Interviewer: The target is the non-heme iron oxygenase ferredoxin subunit from a Myxococcales bacterium.

Target sequence: MATSMLVPKEGRARMTNEILSVDIGELAPGEMKAVQHAGLSVLICNVDGEFYALENECSHAAVPLDEGTLRGCELECDFHGALFDVRSGKALAMPATVAVRVFAVERRGRVLSIRV

Starting minibinder sequence: SREMLREILEYVEMKIEEKLGVKVKFPEELIREIENALETSKSNEEFLERVRSELREFFKSVPELSPEKVEKAAEKSMKIMRMFARKYGVNQ

A model of the two together, with the target as the first chain:
Amino acid sequence: MATSMLVPKEGRARMTNEILSVDIGELAPGEMKAVQHAGLSVLICNVDGEFYALENECSHAAVPLDEGTLRGCELECDFHGALFDVRSGKALAMPATVAVRVFAVERRGRVLSIRV
Amino acid sequence: SREMLREILEYVEMKIEEKLGVKVKFPEELIREIENALETSKSNEEFLERVRSELREFFKSVPELSPEKVEKAAEKSMKIMRMFARKYGVNQ
């Protein structure tokens, strides 16, 4: 517990719980939008009215995922064909083997709150 | 690495053609200048500025690219190159 005495309630075990608010505008189903926040590129995907957010970098090779193609929940990086599930970030096909980071999202009208 | 850099530059060529409808092929001498920039720059900031300068001058020389398209090509290229540099750039 060194823990509880001099240190702040570091028992907020979460690191930084920053909320990124994004106006999703007219992001239609099947569309994607990249936003920048503090050196992080976040990719927002609309899958049939459900919104997901993930890190906008292919884990196989450092290229932007928003340059790829979204089909349903599957995002193809078109550099070498890596495939990801945008709901979980899971790599679905070679050459990708490492998941991309996903972020929790909440929608309030045209504003999407993303926990980064 | 030099092989990854060349693959990324080919990818940039592809994305420019896809976005702007103009086929571009980076000359070998330009590729070598960018390779040299990667090896001799002191920081990613310096590397990326050298890349931007080289690519912009090349795009200005392409007759099929209007001034507006030159800027769009540069923007697309640097979006990709910045991400390359984060992972494979100076001091990597």
């Amino acid at each position: 517990m060194a823990t509880s005495m001099l240190v702040p309630k570091e028992g907020r075990a979460r690191m930084t719980n920053e909320i990124l608010s994004v106006d999703i505008g007219e992001l239609a189903p099947g569309e994607m939008k990249a936003v920048q926040h503090a050196g992080l590129s976040v990719l927002i995907c609309n899958v049939d009215g459900e919104f997901y957010a993930l890190e906008n970098e292919c884990s196989h090779a450092a290229v932007p995922l928003d340059e790829g193609t979204l089909r349903g929940c599957e995002l193809e990086c078109d550099f070498h064909g890596a495939l990801f599930d945008v709901r979980s970030g899971k790599a679905l096909a070679m050459p990708a083997t490492v998941a991309v980071r996903v972020f929790a999202v909440e929608r309030r009208g045209r504003v999407l709150s993303i926990r980064v | 690495s030099r092989e990854m850099l060349r693959e990324i530059l080919e990818y940039v060529e592809m994305k420019i053609e896809e976005k702007l409808g103009v086929k571009v092929k980076f000359p070998e001498e330009l590729i070598r200048e960018i390779e040299n920039a990667l090896e001799t720059s002191k920081s990613n900031e310096e590397f990326l500025e050298r890349v931007r300068s080289e690519l912009r001058e090349f795009f200005k020389s392409v007759p099929e690219l209007s001034p507006e398209k030159v800027e769009k090509a540069a923007e697309k290229s640097m979006k990709i190159m910045r991400m390359f540099a984060r992972k494979y750039g100076v001091n990597q």

Designer: All structures and binding changes here are computed, not measured in the lab.

Interviewer: Briefly: in the binder, methionine 83 to tyrosine, lysine 87 to leucine and tyrosine 88 to histidine, and binding?

Designer: No predicted effect, so the starting design remains our template. Tyr83 keeps most of methionine's packing and hydrogen-bonds to the target's Asn56 backbone. Leu87 rests on target Ala62 as lysine did, while His88 loses a faint contact.

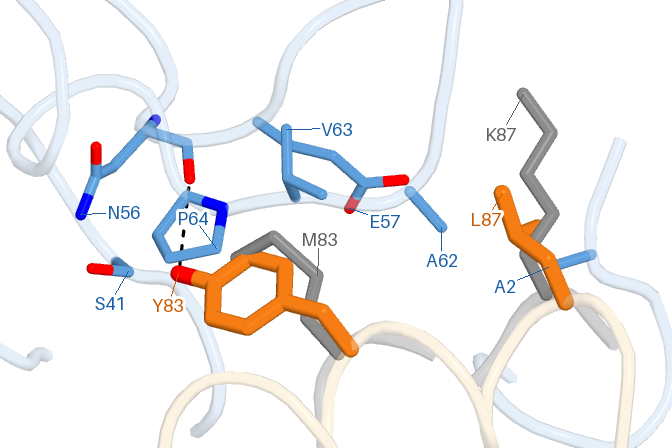
Methionine 83 to tyrosine and lysine 87 to leucine near target Asn56 and Ala62, with old side chains gray, new ones orange and target residues blue. In every panel, a dashed line is a polar contact in that particular model; the description keeps to bonds found in a majority of the models.

Interviewer: What's the likely effect of tyrosine 11 to threonine, glutamate 18 to alanine and lysine 87 to alanine?

Designer: Likely a large loss, with no reliable pose. Tyr11, on the binder's first helix, packs against target Val63, Asp78 and Phe79 and hydrogen-bonds to Asp78. Threonine may be too short to do that, though the other changes could contribute.

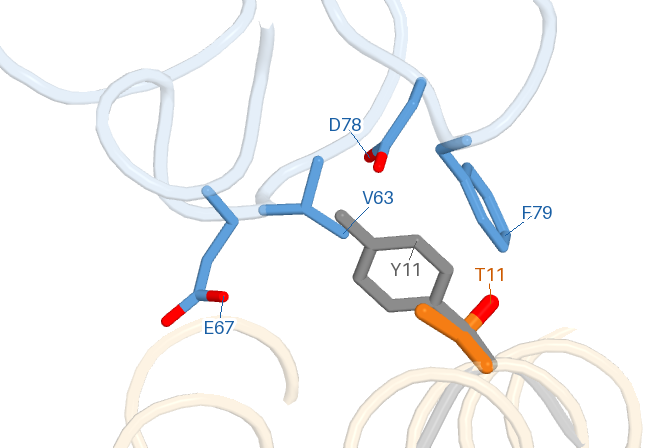
Tyrosine 11 to threonine, overlaid on the template's pose near target Val63, Asp78 and Phe79.

Interviewer: Do methionine 4 to tyrosine, glutamate 18 to aspartate and lysine 79 to glutamine help or hurt?

Designer: They hurt, by prediction, and the placement becomes uncertain. Lys79, on the binder's fourth helix, forms salt bridges with target Asp66 and Glu67. Neutral glutamine cannot, which is one possible cause.

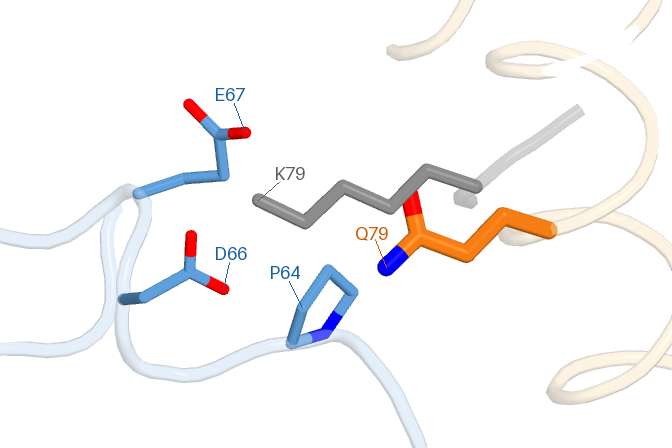
Lysine 79 to glutamine beside target Pro64, Asp66 and Glu67.

Interviewer: Assess whether tyrosine 11 to methionine, isoleucine 80 to glycine and methionine 83 to lysine are likely to gain or lose affinity.

Designer: Likely to lose a lot, with no convincing pose. All three original residues pack around target Val63 and Pro64. Removing a ring, deleting a side chain and adding a charge probably suit that nonpolar patch poorly.

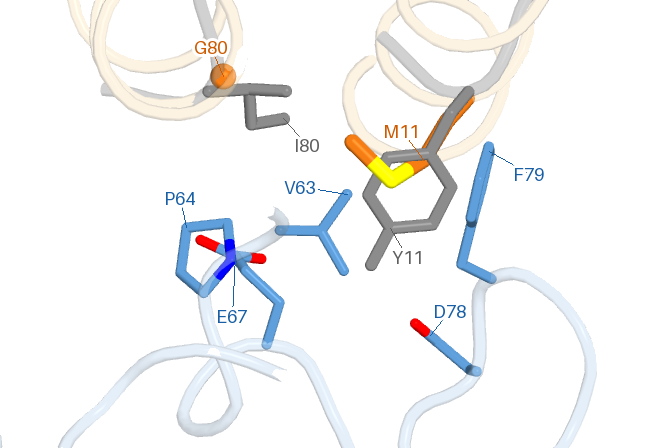
Tyrosine 11 to methionine and isoleucine 80 to glycine, overlaid on the template's pose near target Val63, Pro64 and Phe79.

Interviewer: Your best estimate: do methionine 83 to alanine, phenylalanine 84 to proline and arginine 86 to lysine strengthen, weaken or preserve binding?

Designer: They preserve it, by this estimate, and aren't kept. Ala83 retains only target Ala62, but Pro84 now packs on Ala62 and Val63. The salt bridge to target Glu57 passes from binder position 86 to Lys87, so neighbours may be compensating.

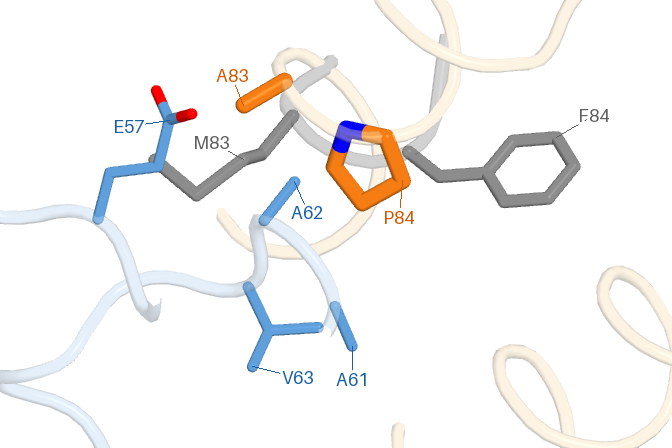
Methionine 83 to alanine and phenylalanine 84 to proline near target Ala62 and Val63, with the old binder overlaid on the new pose.

Interviewer: Briefly: methionine 83 to tyrosine with arginine 86 to asparagine?

Designer: Predicted to impair binding. Asparagine gives up Arg86's salt bridge to target Glu57, but without a dependable pose, the cause is unclear.

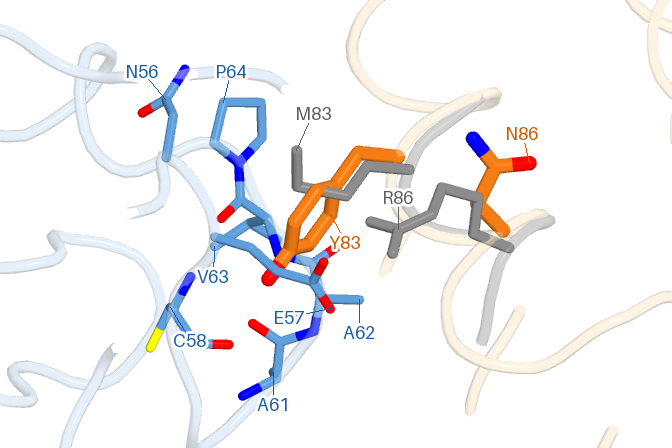
Methionine 83 to tyrosine and arginine 86 to asparagine, overlaid on the template's pose near target Asn56 and Glu57.

Interviewer: What's the likely effect of tyrosine 11 to tryptophan and lysine 79 to arginine?

Designer: Likely a loss, with the placement unresolved. Both keep their general chemistry, but tryptophan lacks tyrosine's hydroxyl for target Asp78, and either larger side chain might fit badly.

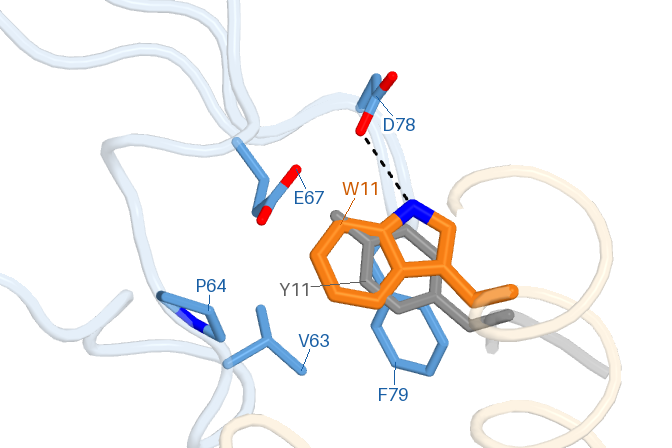
Tyrosine 11 to tryptophan near target Val63, Asp78 and Phe79.

Interviewer: Do tyrosine 11 to asparagine, lysine 76 to asparagine and lysine 79 to arginine help or hurt?

Designer: They hurt badly in the prediction, and no clear pose emerges. The binder gives up both the ring against target Phe79 and Lys76's salt bridge to target Glu67. Either could matter.

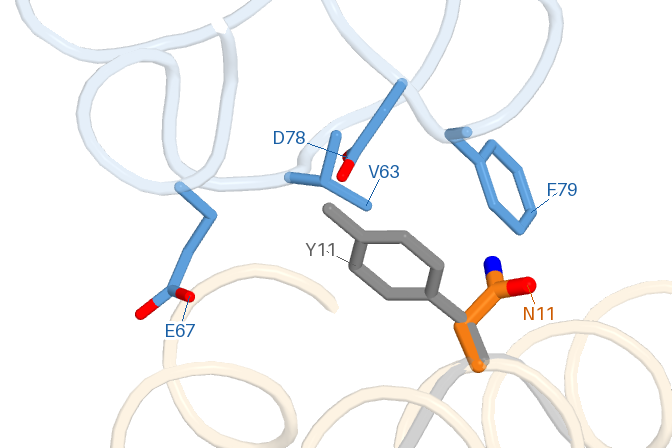
Tyrosine 11 to asparagine, overlaid on the template's pose near target Asp78 and Phe79.

Interviewer: Assess glutamate 18 to lysine, glutamate 71 to lysine and isoleucine 80 to valine.

Designer: Likely to lose affinity. Binder Glu18 sits near target Asp78, so reversing its charge looks attractive, and Glu71 has no lasting contact. Valine might weaken packing on target Pro64, but the pose is too uncertain to tell.

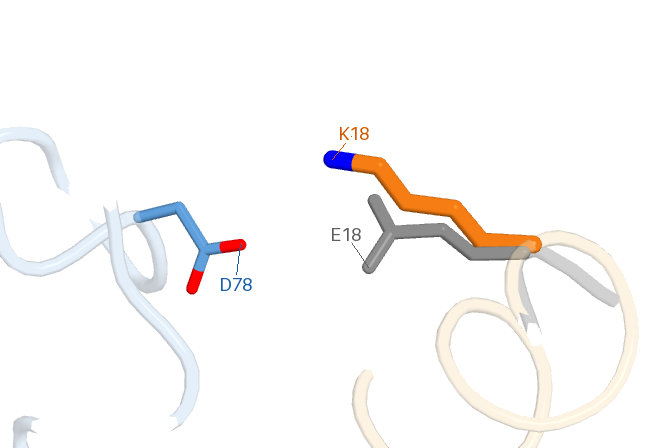
Glutamate 18 to lysine, overlaid on the template's pose beside target Asp78.

Interviewer: What's your best estimate for glutamate 7 to aspartate with methionine 83 to tyrosine?

Designer: Binding is preserved, by this estimate, and the template stays. The binder shifts: the shorter Asp7 only grazes target Phe79, while binder Glu10 packs there instead. Tyr83 bonds to the target's Asn56 backbone, but some binder contacts with target Glu67 disappear.

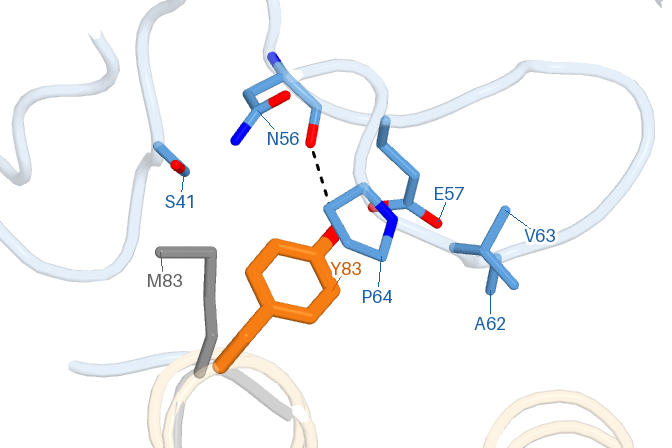
Methionine 83 to tyrosine near target Asn56, Val63 and Pro64, with the old binder overlaid on the new pose.

Interviewer: Briefly: lysine 15 to asparagine with lysine 87 to leucine?

Designer: Predicted to impair binding severely, leaving no trustworthy pose. Binder Lys15 bridges target Glu67 and Asp78, which short, neutral asparagine cannot do. Leu87 was tolerated in the first design, so I suspect position 15.

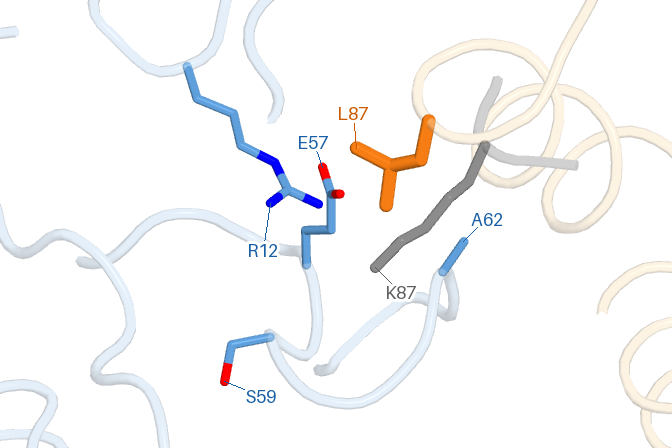
Lysine 87 to leucine near target Glu57 and Ala62.

Interviewer: What's the likely effect of methionine 83 to tyrosine with tyrosine 88 to histidine?

Designer: Likely a gain, and this becomes the template. Tyr83 keeps methionine's packing and adds hydrogen bonds to the target's Ser41 and Asn56 backbone. His88 makes no steady contact, yet Tyr83 has brought no gain in other combinations, so it can't take sole credit. Unlike the first design, this one retains Lys87, which now pairs with target Glu57.

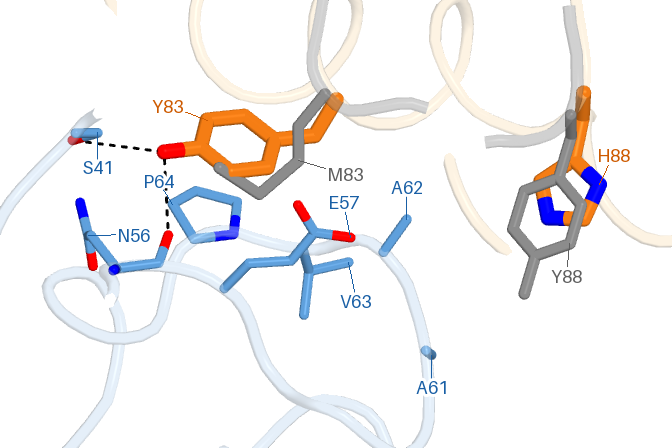
Methionine 83 to tyrosine and tyrosine 88 to histidine near target Ser41, Asn56 and Ala62.

Interviewer: Do isoleucine 8 to proline and lysine 87 to leucine help or hurt?

Designer: They're predicted to hurt. Leu87 keeps target Ala62 but forfeits the Glu57 salt bridge. Pro8 only brushes target Phe79, where isoleucine packed, and binder Met4 loses that ring too.

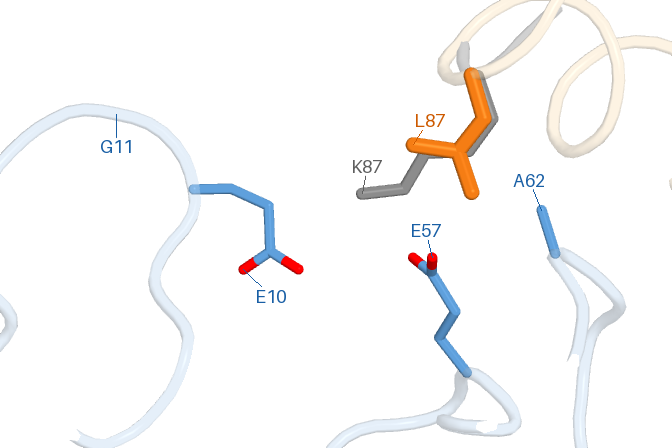
Lysine 87 to leucine beside target Glu57 and Ala62.

Interviewer: Assess glutamate 7 to aspartate, arginine 86 to asparagine and lysine 87 to leucine.

Designer: Likely to gain a great deal of affinity, giving a new template. The binder shifts, and positions 86 and 87 trade their salt bridges with target Glu57 for new partners. Asn86 hydrogen-bonds to the target's Gln36 and the backbone of Gly39 and Leu40, while Leu87 packs on Leu40 and Ser41. Asp7 makes only light contact, and binder Ile8 moves onto target Val63. Each change appeared earlier without a gain, so they probably depend on one another or on this template.

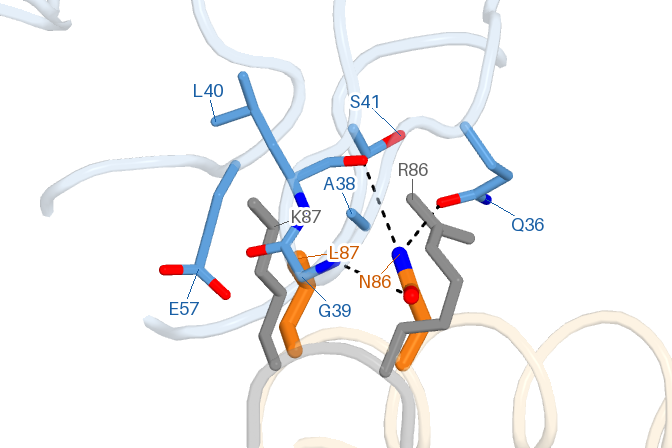
Arginine 86 to asparagine and lysine 87 to leucine near target Gln36, Gly39, Leu40 and Ser41, with the old binder overlaid on the new pose.

Interviewer: Your best estimate for isoleucine 8 to proline, arginine 52 to lysine and serine 77 to valine?

Designer: Binding holds, by this estimate, and the template is unchanged. Positions 52 and 77 stay off the interface. Pro8 loosens the contact with target Val63, perhaps offset by binder Asp7 packing on target Ala61 and Phe79.

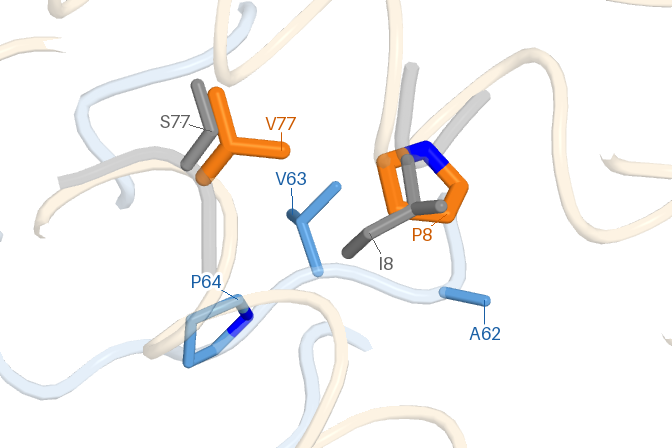
Isoleucine 8 to proline and serine 77 to valine, with target Ala62, Val63 and Pro64.

Interviewer: Briefly: tyrosine 11 to glycine, lysine 76 to tyrosine and tyrosine 83 to tryptophan?

Designer: Predicted to impair binding sharply, with no settled pose. This removes Tyr11's packing, Lys76's charge opposite target Glu67 and Tyr83's hydroxyl near target Asn56. Their shares can't be separated.

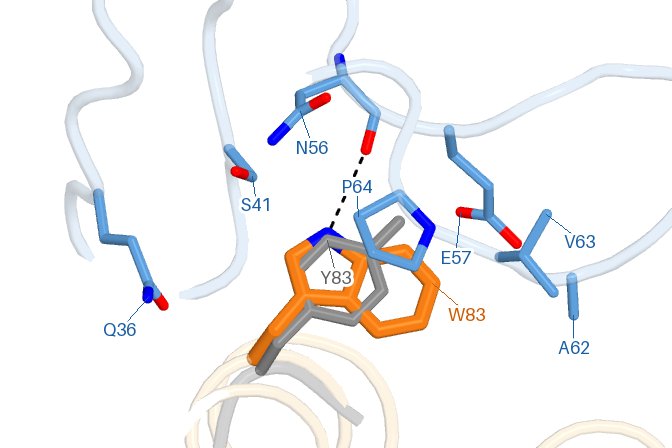
Tyrosine 83 to tryptophan near target Ser41, Asn56, Val63 and Pro64.

Interviewer: Which design comes out best?

Designer: The one carrying Asp7, Tyr83, Asn86, Leu87 and His88. It is predicted to bind far better than the start, with a confident interface in which His88 hydrogen-bonds to target Glu57.

Final sequence: SREMLRDILEYVEMKIEEKLGVKVKFPEELIREIENALETSKSNEEFLERVRSELREFFKSVPELSPEKVEKAAEKSMKIMRYFANLHGVNQ

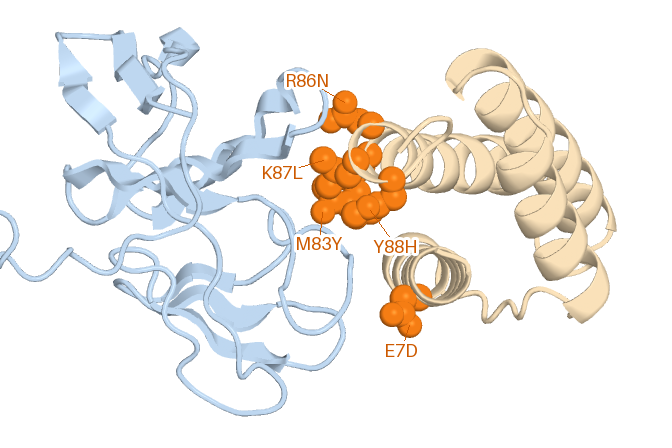
The whole final complex, with the target pale blue, the binder pale orange and side chains that differ from the start as orange spheres.

Interviewer: What does this target want from a binder?

Designer: The predictions favor tyrosines at binder positions 11 and 83, packing around target Val63 and Pro64 while hydrogen-bonding to Asp78 and the Asn56 backbone, respectively. They favor lysines at 15 and 76, facing acidic Glu67 and, for Lys15, Asp78. With Asp7 and His88 present, they favor a small polar amide at 86 and a nonpolar leucine at 87, reaching the target's Gln36 to Ser41 stretch.

Avoid replacing Tyr11 or neutralizing the lysines at 15, 76 and 79: every such design has weaker predicted binding, though always alongside other changes. And don't count on Asn86 or Leu87 separately, since their predicted benefit appears only in combination.